# Reading Mutations at an NAD Kinase Interface

The target is NAD kinase from Candidatus Altarchaeales, an enzyme that phosphorylates NAD. The site spans strands with exposed hydrophobic side chains, several helices and glycine-containing loops.

Target sequence: MEKKISNVGIVCNPNIVEKEKDFILKVLKQVQNFIKSTNGEILVEHNVYKAIGKFLKCRKCPVKESSIKDMHCDVLLVFGGDGTILHTINAVQDVPVLGINLGKFGFMTDLNKNNASEKLENLFEGNFFIENYDMLNVHDKYNAVNEVVISYKFPARLLDFKIKINKDKNDEVINFSSDGVVVATQTGSTAYSLSLGGPVIHPDANVFVITPMNSFLGNTKPLVVPSDSEIFINIERANEDTFLIIDGKVVEKVNAGDKISVKKSDKAAKFIRFEKTMRCAKIFKI

Our minibinder has 64 residues and lays two helices across this site.

Starting sequence: SRREELEISALHLLRQYRRAKRRVDRYLAANPDASEEEREAFQEILNFLLSRYEFALDEYRRSQ

Predicted structure:
């Protein structure tokens, strides 16, 4: 049962906020009209507030500046492509996200300039559902929607990995040398892991995949594991700086001898949807 | 440094996109009769990966 939406957060790709100002204003005025009866508020990121805040004065529906991580709201409207959406989810979890694509990029959201008004009506009328996608908890402090990567800056050199997979007190250990390693969720199985020869994972399958990056002997296969497994990645040998990369973003340097934990997060990536889509069948043949 | 991390992130995502593009190009070269639906699905994957790279590149450029 969808709850009434009163507080709305707004995130926009900083490079498009001035270019798309009139469209963003149109959407925000429509949002103000919908939340007027609930005494709701709109929270906007600094770059949006700077560009359009003065045009959104509404006595009944205040607009307040907030950083993404501090947005306590019922839904986040994200103006931009998939990179902006991932950035938003990585900054604040457990708030449903609705992406509005202002370009031609095909992400899993259906909103664009042509259908945004109609879909916003559906949103505020409660005609939507929330899809929850698993996230990884990495190194006990990062959450990833798609994947974690451990690799050198230049992946033409080999790392030696020892990976322990623990489930129900049963340990399995694998060893290999490669340019790096990827651990991907169901969502991430169609991203970097796929390009490395990993499988497409159905969203309802309770598994993750460990995909080596160009293993030394060329015969190390992607390994599918239960999503309730705990994965411990030991870097046995590294000759250069090695990086922990979360959803494509370097978050810290890691060293030989370090033990990086990867497990299912207690947080989920939440997306507002208006219809069910079956995307894994379309990409099966790659 | 923060700027170096942004550079590595952008390079990492560029390599992801390029690798995916090579796989798609090889498949389509071997399968000239691929359906429009298949071609659109492959393009959606490439667009997704390119969008991640473009976001990271913009972040890096803003750090200057």
């Amino acid at each position: 049962m969808e709850k009434k939406i009163s507080n709305v957060g707004i995130v926009c790709n900083p490079n498009i906020v001035e270019k798309e100002k009139d469209f963003i204003l149109k959407v925000l005025k429509q949002v103000q009209n919908f939340i007027k009866s609930t005494n709701g508020e709109i929270l906007v990121e600094h770059n949006v507030y700077k560009a359009i805040g003065k045009f959104l004065k509404c006595r009944k529906c205040p607009v307040k500046e907030s950083s993404i991580k501090d947005m306590h709201c019922d839904v986040l409207l994200v103006f931009g492509g998939d990179g902006t959406i991932l950035h938003t989810i990585n900054a604040v979890q457990d708030v449903p996200v609705l992406g509005i694509n202002l370009g031609k990029f095909g992400f899993m959201t259906d909103l664009n300039k042509n259908n945004a008004s109609e879909k916003l009506e559906n949103l505020f009328e409660g005609n939507f559902f929330i899809e929850n996608y698993d996230m990884l908890n990495v190194h006990d402090k990062y959450n990833a929607v798609n994947e974690v990567v451990i690799s050198y800056k230049f992946p033409a050199r080999l790392l030696d990995f020892k990976i322990k997979i623990n489930k129900d007190k049963n340990d399995e250990v694998i060893n290999f040398s490669s340019d790096g390693v990827v651990v991907a969720t169901q969502t991430g199985s169609t991203a970097y892991s796929l390009s490395l020869g990993g499988p497409v994972i159905h969203p309802d399958a309770n598994v993750f995949v460990i995909t080596p990056m160009n293993s030394f002997l060329g015969n190390t296969k992607p390994l599918v594991v239960p999503s309730d497994s705990e994965i411990f990645i030991n870097i046995e040998r590294a000759n250069e700086d090695t990086f922990l990369i979360i959803d494509g973003k370097v978050v810290e340097k890691v060293n030989a001898g370090d033990k990086i934990s990867v497990k299912k997060s207690d947080k989920a990536a939440k997306f507002i949807r208006f219809e069910k889509t079956m995307r894994c069948a379309k990409i099966f043949k790659i | 440094s923060r700027r170096e991390e942004l550079e590595i992130s952008a390079l990492h995502l560029l390599r992801q996109y390029r690798r995916a593009k090579r796989r798609v190009d090889r498949y389509l070269a071997a399968n000239p009769d691929a359906s429009e639906e298949e071609r659109e699905a492959f393009q959606e994957i490439l667009n997704f990966l390119l969008s991640r790279y473009e976001f990271a590149l913009d972040e890096y450029r803003r750090s200057q």

Every structure and effect here comes from computational prediction, not measurement. Each candidate is built on, and compared with, the best design so far: the baseline.

## E5Y

Problem: Glu5, in binder helix 1, rests against target Val250. Is the E5Y candidate predicted to bind worse than the baseline?

Solution: No, better, and we keep it. Tyr5 touches target Phe243, Val250 and Glu252 and hydrogen-bonds to the Lys253 backbone. A ring probably covers this partly hydrophobic patch better than a carboxylate.

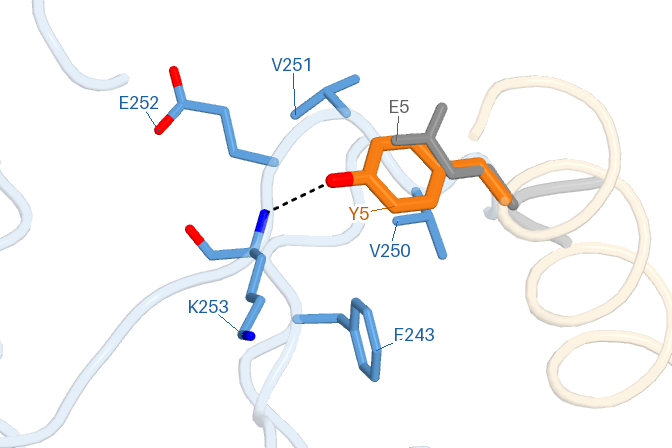
E5Y, with the old side chain gray, the new one orange, and target residues including Phe243, Val250 and Lys253 blue. Each close-up shows one of several predicted models, with close polar atoms joined by dashes; the discussion ignores those that don't recur across predictions.

## H12Y

Problem: His12, in helix 1, nestles among target Val149, Tyr192, Ile245 and Gly248. Is H12Y bad news for binding?

Solution: Yes, predicted binding suffers, so His12 stays. Tyrosine meets the same neighbours, but binder Leu49 loses target Ala191. The larger ring may shift how the binder sits.

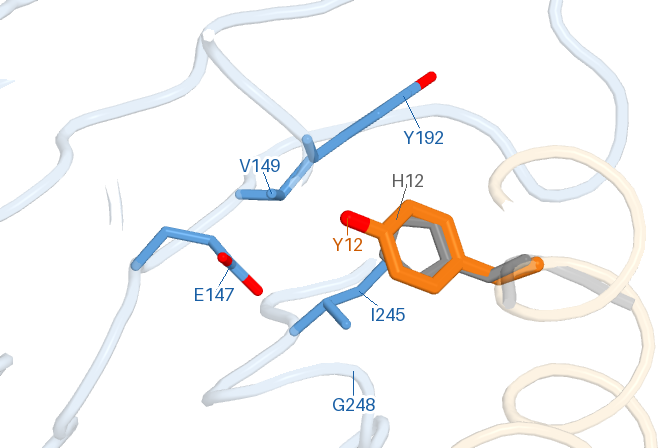
H12Y among target Val149, Tyr192, Ile245 and Gly248.

## F48H

Problem: Phe48, in binder helix 2, contacts target Asp82, Phe107 and Ala191. Following F48H, how does the candidate compare with the baseline?

Solution: It is predicted to bind better and becomes the baseline. His48 hydrogen-bonds to target Asp82 and Asn146 and touches Phe107 and Met108. Binder Glu44 now reaches target Gly106, and binder Asn47 bonds to the target's Phe105 backbone. This partly polar spot may disfavor a large, greasy ring.

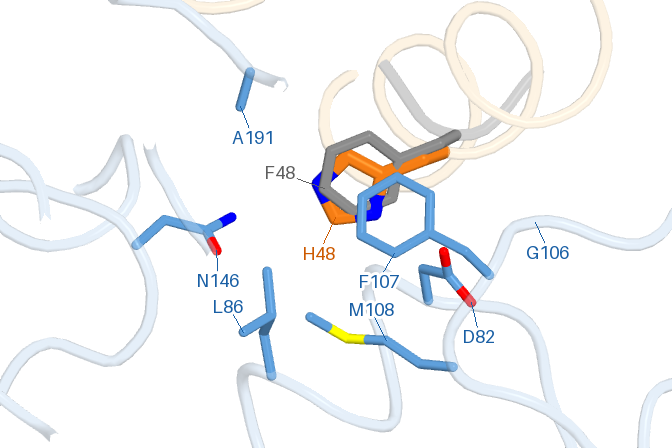
F48H near target Asp82, Phe107, Met108 and Asn146.

## S9I

Problem: Ser9, in helix 1, hydrogen-bonds to the backbone of target Val250. Does S9I weaken or strengthen the association?

Solution: It greatly weakens the predicted association, so Ser9 stays. No reliable pose emerges, but isoleucine has no hydroxyl, and its branched side chain plausibly crowds the target strand.

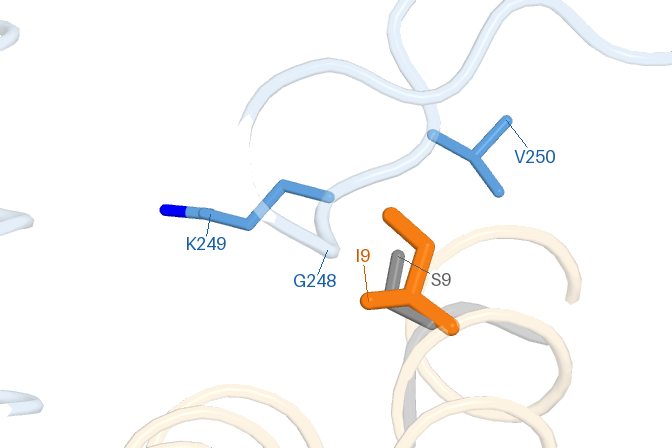
S9I laid onto the baseline pose, beside target Gly248, Lys249 and Val250.

## S9W and R23Y

Problem: In helix 1, Ser9 bonds to target Val250, while Arg23 touches target Ser195 and bonds to the Ile286 backbone. Is a candidate with S9W and R23Y expected to bind worse?

Solution: Yes, far worse, and we discard both. The binder cannot be placed with confidence. Bulk at position 9 is again a suspect, though R23Y may contribute.

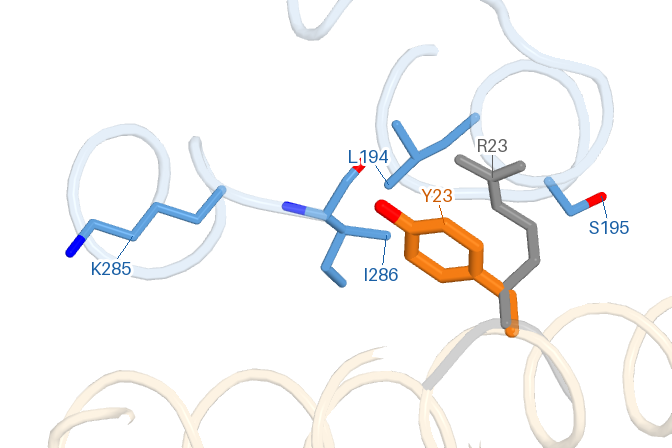
R23Y laid onto the baseline pose, near target Ser195 and Ile286.

## R52P

Problem: Arg52, in helix 2, touches target Leu86, forms a salt bridge with Glu147 and bonds to the Asp247 backbone. Does R52P spell trouble?

Solution: No, predicted binding is about the same, and the baseline stands. Pro52 touches only target Gly83, while contacts elsewhere come and go. They do not explain why losing a salt bridge and putting proline in a helix costs so little.

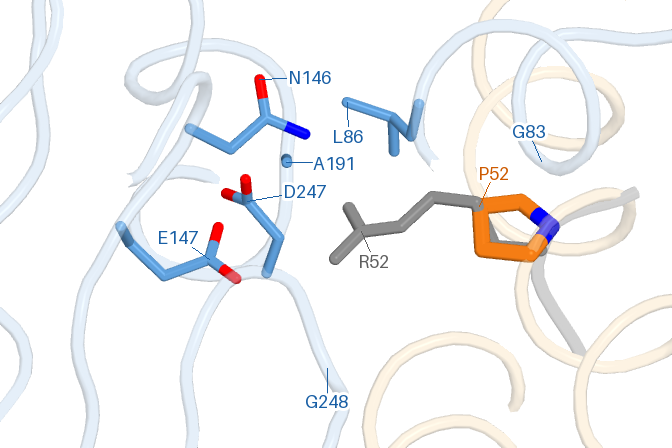
R52P with target Gly83, Leu86, Glu147 and Asp247.

## S51L and E59L

Problem: In helix 2, Ser51 hydrogen-bonds to the backbone of target Asp82 and Gly83, while Glu59 grazes target His87 and Lys249. After S51L and E59L, how does binding compare?

Solution: It is predicted to be far worse, with no dependable pose, and neither mutation stays. Leucine's side chain cannot replace serine's hydrogen bonds, making S51L the likelier cause, although the pair cannot settle that.

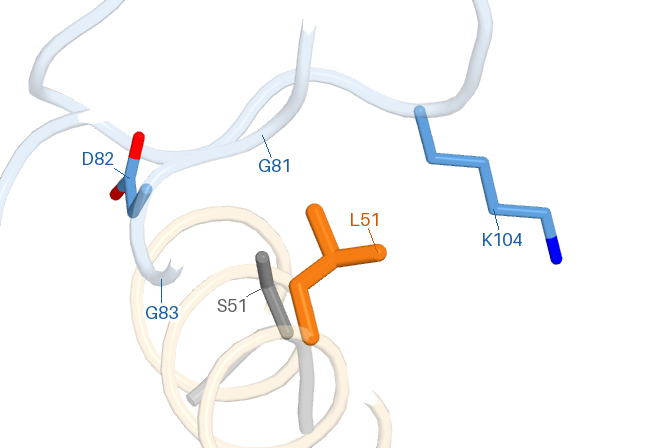
S51L laid onto the baseline pose, by target Gly81, Asp82 and Gly83.

## A41R and E44R

Problem: In helix 2, Ala41 lies against target Lys282 and Glu44 against target Gly106. Do A41R and E44R strengthen or weaken the association?

Solution: They weaken it in the prediction and are dropped. Arg41 still touches Lys282 and Arg44 bonds to the Gly106 backbone, but binder Arg23, Glu37 and Glu38 lose interactions with the target's C-terminal stretch. Extra positive charge may sit poorly near its lysines.

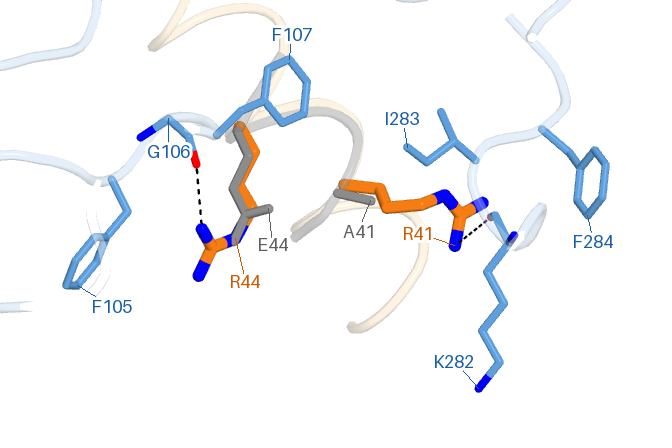
A41R and E44R near target Gly106, Phe107 and Lys282.

## E7F

Problem: Glu7, in helix 1, only brushes target Lys153. Is the E7F candidate a poorer binder than the baseline?

Solution: Yes, it is predicted to be, so Glu7 stays. Phe7 finds no steady partner. Binder Glu44 gains target Phe107, but distant contacts with target Lys285 and Ile286 disappear. Losing a negative charge near Lys153 may matter.

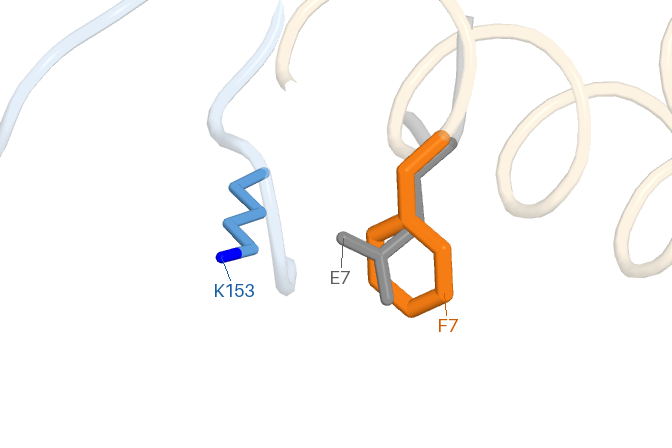
E7F beside target Lys153.

## L13N and F42Y

Problem: Leu13, in helix 1, touches target Gly248, and Phe42, in helix 2, touches target Ile286. Are L13N and F42Y bad news for binding?

Solution: No, good news: predicted binding rises, and both join the baseline. Each keeps its contact and adds a hydrogen bond to that residue's backbone, and Tyr42 also reaches target Ile283. Binder Glu7 gains a salt bridge to target Lys153, while binder Glu38 loses one to target Lys285. The new backbone bonds plausibly help, but we cannot credit either mutation alone.

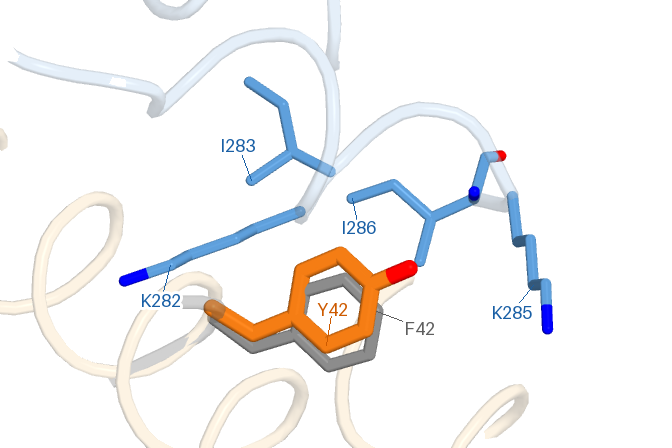
F42Y with target Ile283, Lys285 and Ile286.

## Q43L and H48G

Problem: In helix 2, Gln43 has no stable target contact, while His48 bonds to target Asp82 and Asn146. With Q43L and H48G, how does the candidate compare?

Solution: Its modelled binding is comparable, so the baseline holds. Leu43 finds no lasting partner, and Gly48 only skims the target. Unless Q43L compensates, the earlier gain at position 48 may owe more to removing phenylalanine than to histidine's hydrogen bonds.

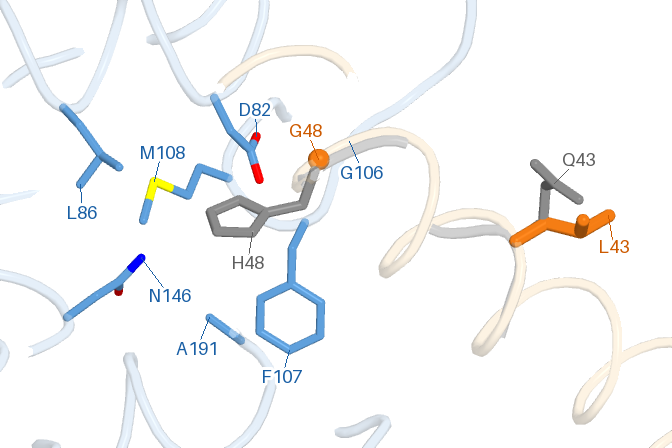
H48G and Q43L, with target Asp82, Phe107 and Asn146.

## S51D

Problem: Binder Ser51 bonds to the backbone of target Asp82 and Gly83. Does S51D loosen or tighten the association?

Solution: Neither, by prediction, and we retain serine. Asp51 preserves these bonds and touches target Gly81, suggesting that another short, polar side chain can serve.

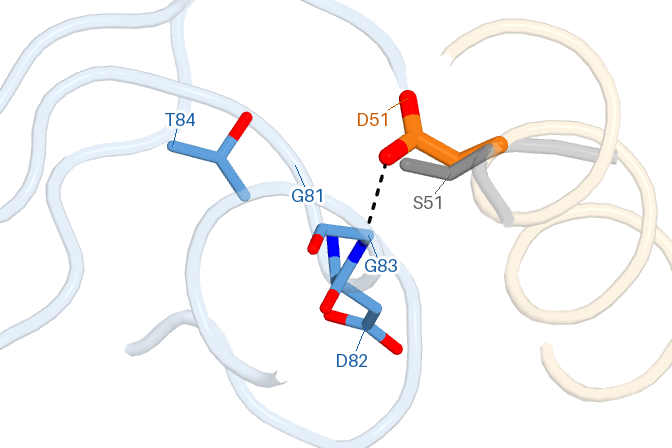
S51D beside target Gly81, Asp82, Gly83 and Thr84.

## A20G

Problem: Ala20, in helix 1, scarcely reaches target Ser195. Is the A20G candidate expected to bind worse?

Solution: No, the two are comparable, and alanine stays. Glycine makes the same glancing contact, so the methyl group probably adds little to the interface.

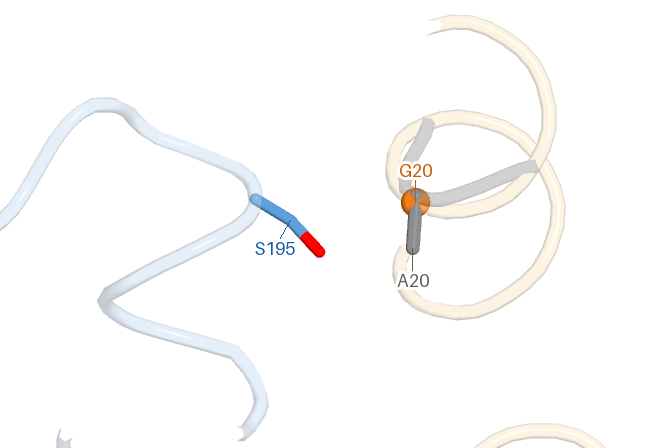
A20G near target Ser195.

## S51R

Problem: We return to binder Ser51 and its backbone partners, target Asp82 and Gly83. Is S51R bad news?

Solution: Yes, predicted binding falls sharply, and we reject it. Arg51 touches target Gly81 but loses the backbone bonds, and nearby packing on target Phe105 and Gly106 slips. Taken with leucine and aspartate, this suggests a site that needs a side chain both short and polar.

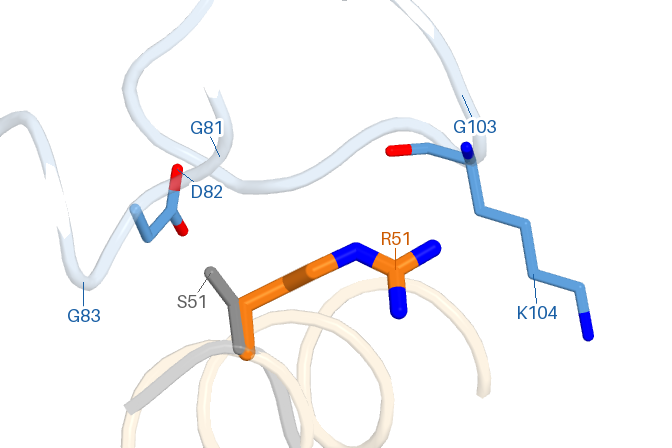
S51R with target Gly81, Asp82, Gly83 and Lys104.

## Q16M

Problem: Gln16, in helix 1, leans on target Tyr192. Following Q16M, how does binding compare?

Solution: Computed binding is about equal, leaving the baseline unchanged. Methionine also meets Tyr192, with some contacts exchanged elsewhere. This packing apparently needs no amide.

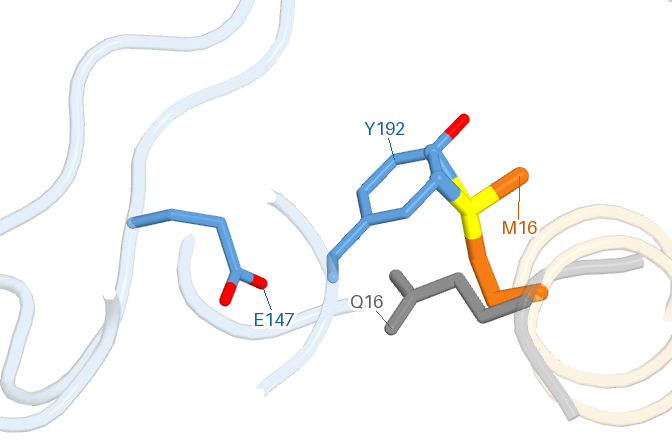
Q16M near target Glu147 and Tyr192.

## Y5F and Q16Y

Problem: Binder Tyr5 covers target Phe243 and Val250 and bonds to the Lys253 backbone, while binder Gln16 touches target Tyr192. Do Y5F and Q16Y weaken or strengthen the association?

Solution: They are predicted to do neither and are not kept. Phe5 covers the same patch without the hydrogen bond, suggesting that the ring matters most. Tyr16 still meets Tyr192, while binder His12 trades much of its packing for a bond to the backbone of target Tyr152.

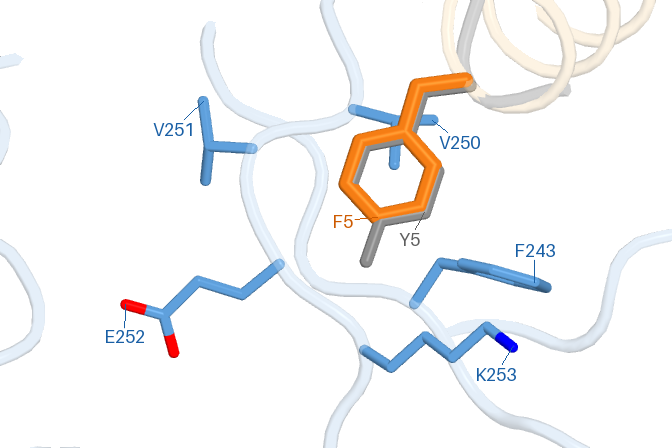
Y5F against target Phe243, Val250, Val251, Glu252 and Lys253.

## E5Y, L13N, F42Y and F48H together

The best design carries these four mutations. It is predicted to bind far better than the start, with a confidently modelled interface.

Final sequence: SRREYLEISALHNLRQYRRAKRRVDRYLAANPDASEEEREAYQEILNHLLSRYEFALDEYRRSQ

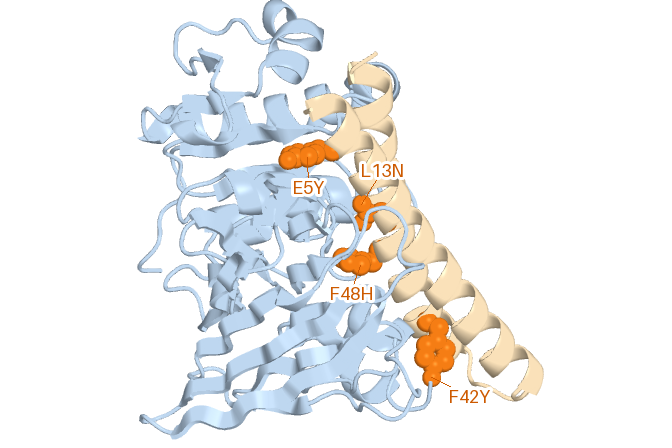
The whole complex, with the target pale blue, the binder pale orange and the mutated side chains as orange spheres.

## What does this target want?

Along binder helix 1, the predictions favor an aromatic ring at position 5, over target Phe243 and Val250. They also favor glutamate at 7 near target Lys153, a small serine at 9 against the strand backbone, and histidine over tyrosine at 12. Asn13 and, in helix 2, Tyr42 are favored as a pair, each combining packing with a hydrogen bond to the target backbone.

Further along helix 2, beside target Asp82, the predictions favor histidine over phenylalanine at 48, though glycine appears tolerated, and a short hydrogen-bonding residue, serine or aspartate, at 51. Positions 16, 20 and 52 accept the replacements tried without gain.

The predictions argue most strongly against bulk at 9 and 51, where the binder meets the target backbone, and also against paired arginines at 41 and 44.